Q: The target is a Dictyostelium peptidylprolyl isomerase: MIGIVSKLIRQGTGKQALKGNLVTVHYTGKLDNNEGKKFDSSRDRSTPFSFVLGNSQVIKGWDEGVLNKKEGDLIELTIPPEFGYGNRAIGPIPAGSTLFFEVELLKVDQK
The starting binder is a nanobody: QVQLQESGGGLVQAGGSLRVSCAASGRLSRSYTVAWFRQAPGKEREFLAAMRAGGITDYGDSVRGRFTISRDYAKNSVDLQLDGLRPEDTAVYYCAASRGRMLPGLYYDMDYWGQGTQVTVSS

Predicted starting complex, target first:
């Protein structure tokens, strides 16, 4: 069975992120693992990224990996291609890539 | 396959407004990210705004507060309202799209691009 691997690096104390919530994160994405090539980071732009959780606005690995996390959490996600971009090459990401993300959950808006 | 067609460019006086539209041939589903860019002669293509499903929008710093991206479901288009136009906004305006799950750092790597529409702002 292939799934995401999630590691809690720092535990937050805020609201829990549930399906349908608007969540705001900082993230850094790398190929393969934490030592891999960075392909994107919201921190480089100093602009956090928001999405509606569980609504397929992001890759499956993010929807699964951020679910039930709390504001203030810092997590690491290792995402196999089936939960990422699959067999699709996109920009600096080769087809079939495993993705690594560091994700900081900044805000949860529980509408 | 998605084919994108921009429209609504033209000549406008400084301080004026213009609306550019990005229409798709075929199914531009709500899972697509649609983004607007511009490119002036001799400059690199510049990200302006993006629209994702659920109405989430991103804006480039140079246009925040002046440009507004919106979806027009009746016309099956994604529009960019250009307000407070200045001569330095003169450029070819392009729309682009990729099927959802796009992160902002990947906006320049869109799958589909339109031909562009010229916006010229006179002083």
């Amino acid at each position: 069975m292939i799934g995401i691997v999630s590691k809690l690096i720092r535990q937050g104390t805020g609201k829990q992120a549930l399906k349908g919530n608007l969540v705001t994160v900082h993230y850094t994405g790398k190929l393969d693992n934490n030592e891999g090539k960075k392909f994107d980071s919201s921190r480089d732009r100093s602009t956090p990224f928001s999405f509606v959780l569980g609504n397929s606005q992001v890759i499956k690995g993010w929807d699964e990996g951020v679910l039930n996390k709390k504001e203030g959490d810092l997590i690491e996600l290792t995402i196999p291609p089936e939960f990422g971009y699959g067999n699709r090459a996109i920009g600096p990401i080769p087809a079939g890539s495993t993705l690594f993300f560091e994700v900081e959950l900044l805000k949860v808006d529980q509408k | 396959q998605v084919q994108l067609q921009e429209s609504g460019g033209g000549l406008v006086q400084a301080g004026g407004s213009l609306r550019v539209s990005c229409a798709a041939s075929g199914r531009l589903s709500r899972s697509y990210t649609v983004a607007w860019f511009r490119q002036a002669p001799g400059k690199e293509r510049e990200f302006l705004a993006a629209m994702r499903a659920g109405g989430i929008t991103d804006y480039g710093d140079s246009v925040r507060g002046r440009f507004t991206i919106s979806r027009d479901y009746a016309k099956n288009s994604v529009d960019l309202q250009l307000d407070g136009l200045r001569p330095e906004d003169t450029a070819v305006y392009y729309c682009a799209a990729s099927r959802g799950r796009m992160l902002p750092g990947l906006y320049y790597d869109m799958d589909y691009w339109g031909q562009g529409t010229q916006v010229t702002v006179s002083s």
How does it sit?

A: The structures and outcomes here are all computed, with nothing measured in a lab. Residues are numbered sequentially along each chain, not by an antibody scheme.

The binder's CDR3 puts L103 among the target's aromatic Y27, F49, W62 and F101, with P104 against F49. Nearby, binder R101 lies on target V58 and I59, M102 on I90, L106 on P92 and I93, and D109 on G91. The G105 backbone hydrogen-bonds to target D40, and D111 forms a salt bridge with target R88. From CDR2, R52 reaches target F49 and S50, while I56 meets F51 and Q57.

Q: What does R101Y, in CDR3, do in the first round?

A: It is predicted to be tolerated, ranking about level with the start. Tyrosine keeps the contacts with target V58 and I59 and adds Q57, but the backbone hydrogen bond to Y85 goes. These changes may offset each other. The start remains the working design.

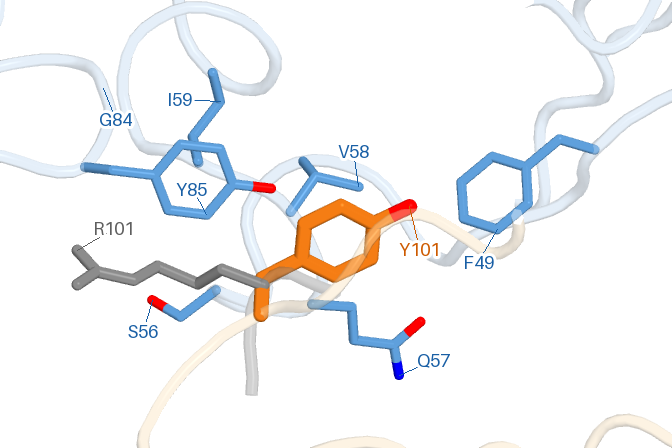
R101Y near target Q57, V58, I59 and Y85, with the old side chain gray, the new one orange and target residues blue. These views use one predicted model apiece and draw its polar contacts as dashes; the description keeps to bonds found in a majority of the models.

Q: And R101L with L103S, both in CDR3?

A: The pair ranks far worse and is dropped. No reliable pose emerges. Serine is small and polar, so it plausibly cannot fill leucine's place among the target's aromatic rings, though neither substitution is tested alone.

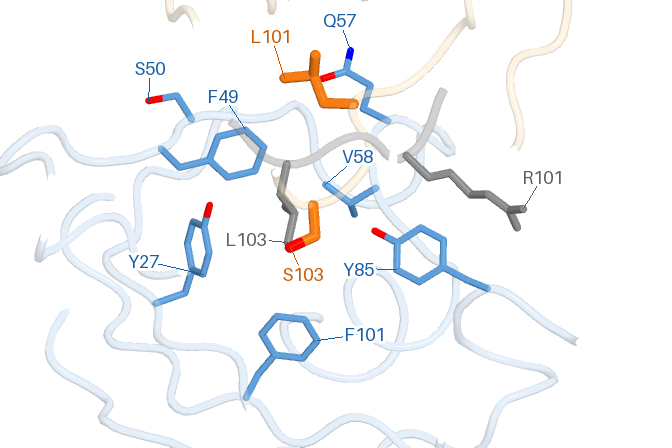
R101L and L103S with target Y27, F49, V58 and F101.

Q: What about A53P in CDR2 with M102Y in CDR3?

A: They are expected to hurt, and neither is kept. Beforehand, A53 only grazes target Q57 and M102 rests on I90. Proline restricts the backbone and tyrosine adds a rigid ring, but the variant's placement is too uncertain to show which matters.

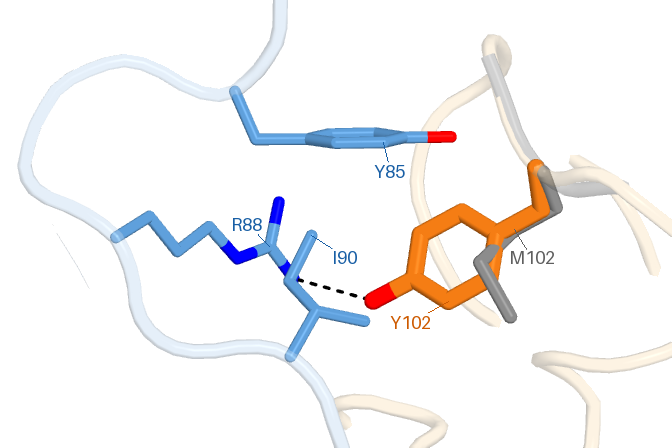
M102Y near target Y85, R88 and I90.

Q: How do R52T in CDR2 and D109S in CDR3 fare?

A: Predicted binding is stronger, and this becomes the working design. Threonine gives up arginine's contact with target F49 and its hydrogen bond to the S50 backbone, making no consistent contact itself. Serine only brushes target I90, G91 and P92, where aspartate lay against G91. Meanwhile, binder I56 gains contact with F49, so shortening residue 52 may let a hydrophobic neighbor reach that ring.

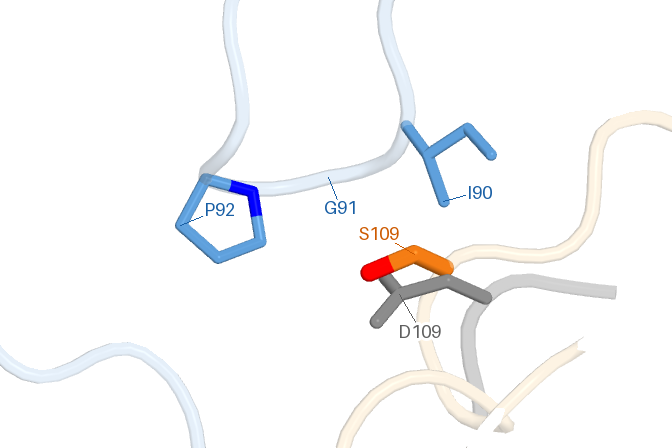
D109S beside target I90, G91 and P92.

Q: What follows from G55H in CDR2 and G105R in CDR3?

A: The variant scores far below the working design and is set aside, with no dependable pose. G55 sits at the edge of target Q57, while G105 bonds to D40 through its backbone. Large side chains could crowd either spot or disfavor a bend that glycine allows.

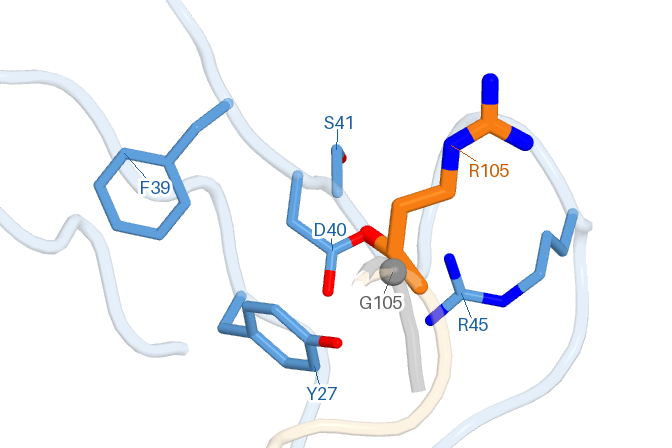
G105R near target F39, D40 and R45.

Q: Back in CDR3, what about R101T?

A: It is expected to help and is carried forward. In the working design, arginine lies along target S56, Q57 and V58, with hydrogen bonds to the S56 backbone and Y85. Threonine keeps only Q57 and V58, but binder G54 gains a backbone hydrogen bond to Q57. A compact side chain may let CDR2 settle against this target loop.

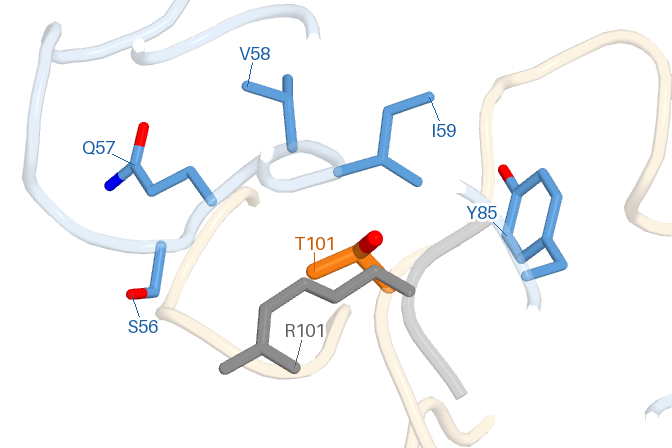
R101T beside target S56, Q57, V58 and Y85.

Q: And G54P, in CDR2?

A: It is predicted to be very damaging, so glycine stays. The backbone hydrogen bond to target Q57 disappears, and although binder A53 now leans on Q57, I56 loses F49. Proline lacks a backbone NH and has little freedom to twist, either of which could unsettle this loop.

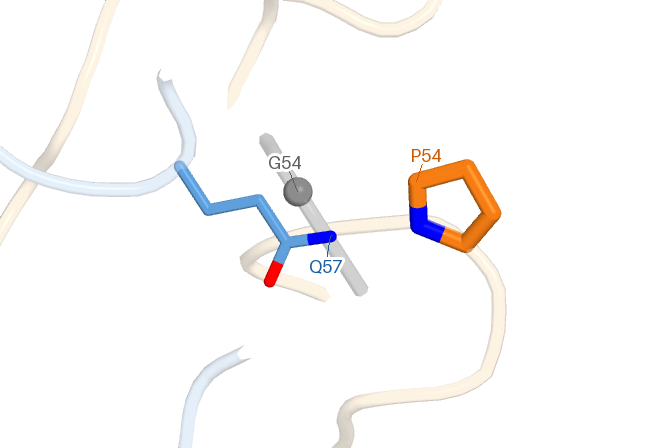
G54P near target Q57, with the old binder laid onto the new pose.

Q: What if T52R and S109D restore those starting residues?

A: That ranks far worse, and the working design stands. Arginine regains target F49 and the S50 backbone, and aspartate returns to G91, but binder I56 loses F49. The recovered contacts appear not to compensate.

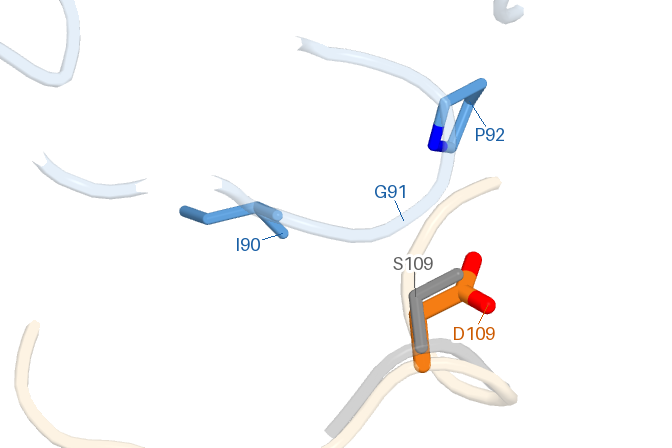
S109D beside target I90, G91 and P92.

Q: How about T101Y with S109D?

A: Predicted binding is weaker, so both are discarded. Tyrosine reaches more of the target than threonine, adding S56 and I59 and a hydrogen bond to the S56 backbone, while aspartate lies on G91. The contacts don't explain the decline, and either substitution could be responsible.

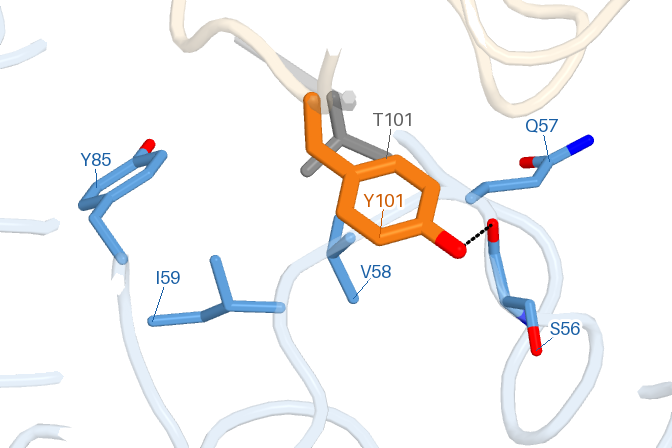
T101Y along target S56, Q57, V58 and I59.

Q: What happens with T52R and A53P together in CDR2?

A: They score far below the working design and are not retained. Arginine meets target F49, and proline, like alanine, just skims S56 and Q57. Binder T101 gains I59 and a hydrogen bond to the Q57 backbone, but the G54 bond to Q57 and the I56 contact with F49 both vanish, suggesting that CDR2 sits differently.

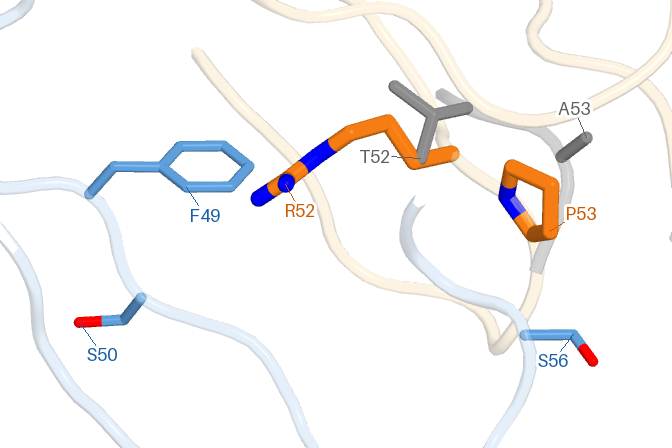
T52R and A53P near target F49, S50 and S56.

Q: And A53P alone?

A: It is expected to hurt badly, and alanine stays. Residue 53 hardly meets the target in either form, yet binder I56 again loses target F49. Proline probably acts through the shape of the loop.

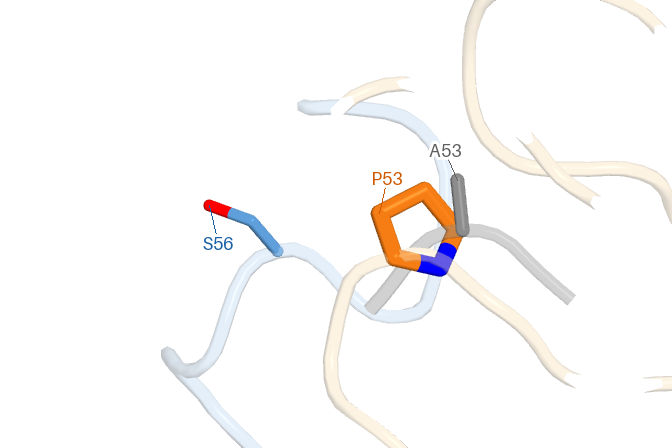
A53P near target S56.

Q: And T52R alone?

A: Predicted binding is much weaker, so threonine remains. Arginine contacts target F49 and bonds to the S50 backbone, while binder G54 loses its bond to Q57 and I56 loses F49. This isolates position 52: the long side chain seems to make its own contacts at its neighbors' expense.

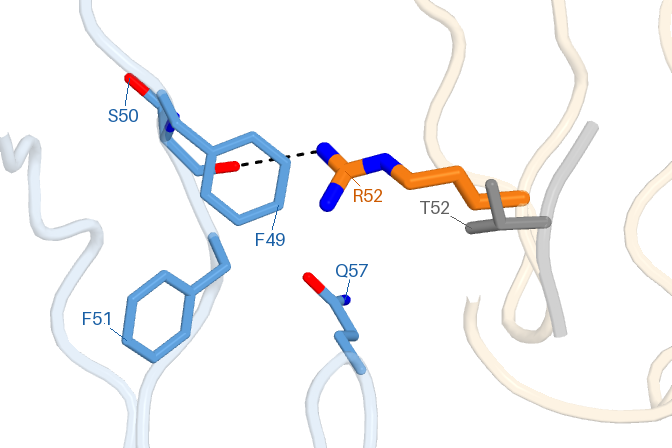
T52R beside target F49, S50, F51 and Q57.

Q: What do G100F and L106V do in CDR3?

A: Together they rank far worse and are left behind, yielding no trustworthy pose. In the working design, G100 lightly touches target R88, and L106 nestles against Y85, P92 and I93. Phenylalanine may be too bulky, or valine too short to reach that hydrophobic patch.

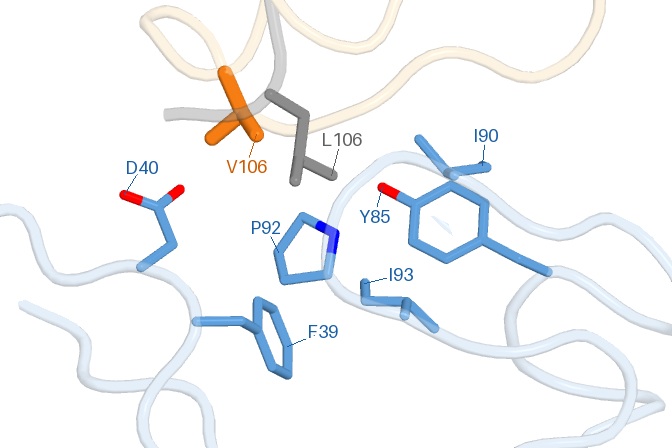
L106V near target Y85, P92 and I93, with the variant laid onto the earlier design's pose.

Q: What about T101I with S109H, also in CDR3?

A: The pair is predicted to be advantageous and joins the working design. Isoleucine, branched like threonine but nonpolar, keeps target Q57 and V58 and adds I59. Histidine rests against G91 and P92, which serine only brushed. Both suggest a closer fit to nonpolar surface, though the credit cannot be divided.

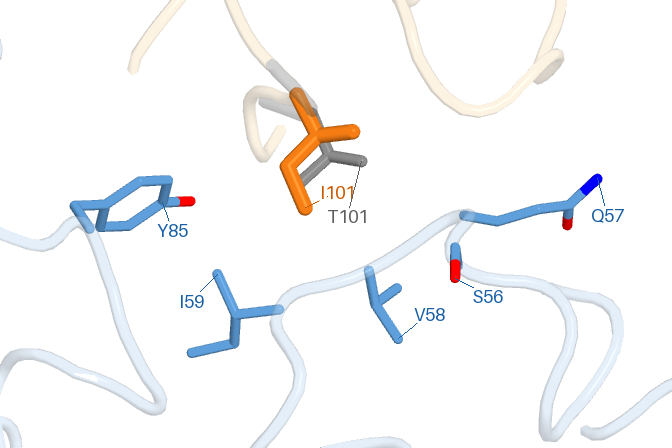
T101I beside target Q57, V58 and I59.

Q: How does G105N fare?

A: It scores far below the working design and is not adopted. Asparagine keeps the backbone bond to target D40, presses against that residue and adds a hydrogen bond to the F39 backbone. However, binder I101 loses I59, so accommodating a side chain here may shift CDR3.

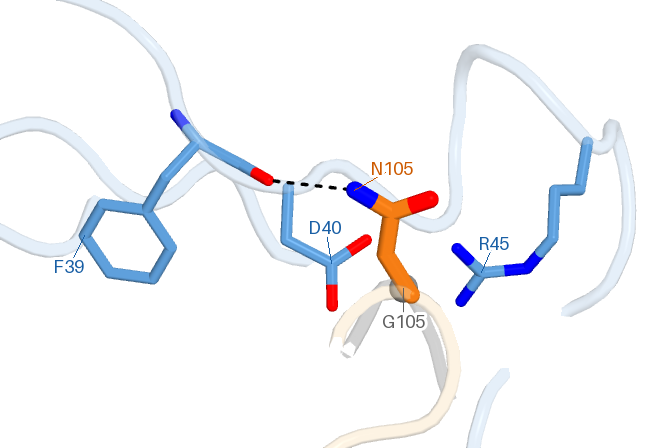
G105N beside target F39, D40 and R45.

Q: And G105I?

A: It is predicted to be very damaging, and glycine is retained. Where glycine bonds to target D40, isoleucine leaves the binder without a credible pose. With polar and nonpolar replacements both faring poorly, this position probably needs glycine's small size or backbone freedom.

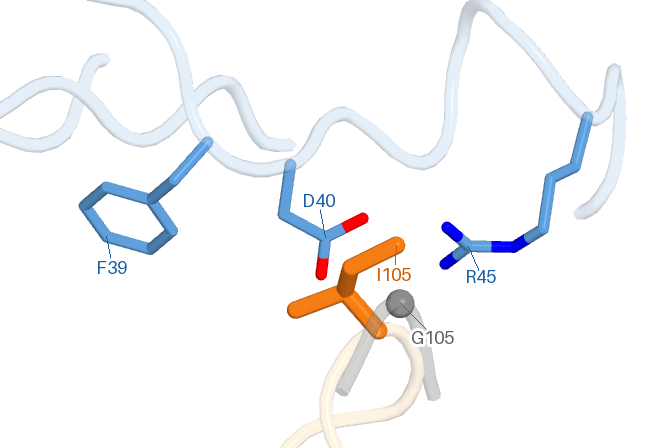
G105I near target F39, D40 and R45.

Q: Which design comes out best overall?

A: The one carrying R52T, R101I and D109H relative to the start. It ranks far better than the starting design, and its interface is predicted with confidence.

Its sequence is: QVQLQESGGGLVQAGGSLRVSCAASGRLSRSYTVAWFRQAPGKEREFLAAMTAGGITDYGDSVRGRFTISRDYAKNSVDLQLDGLRPEDTAVYYCAASRGIMLPGLYYHMDYWGQGTQVTVSS

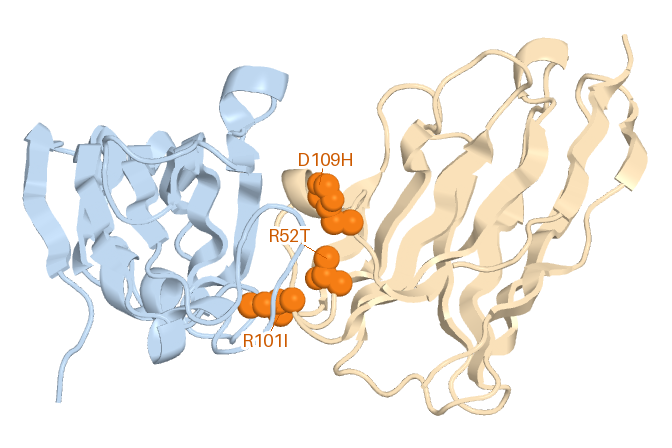
The whole final complex, with the target pale blue, the binder pale orange and side chains that differ from the start as orange spheres.

Q: What does this target want from a binder?

A: The predictions favor a hydrophobic CDR3 core: L103 among target Y27, F49, W62 and F101, P104 on F49, and L106 against Y85, I90, P92 and I93. Around it, they favor I101 along target Q57, V58 and I59 together with H109 on G91 and P92. In CDR2, they favor a short residue such as threonine at 52, which appears to let I56 reach target F49. Glycine is preferred at binder 54 and 105, whose backbones bond to target Q57 and D40.

They disfavor arginine at binder 52, proline at 53 or 54, and the larger residues tried at 105. Shrinking L103 or L106 also looks risky, though each is tested only alongside another substitution. An added hydrogen bond is not enough on its own, since several variants gain one and still rank worse.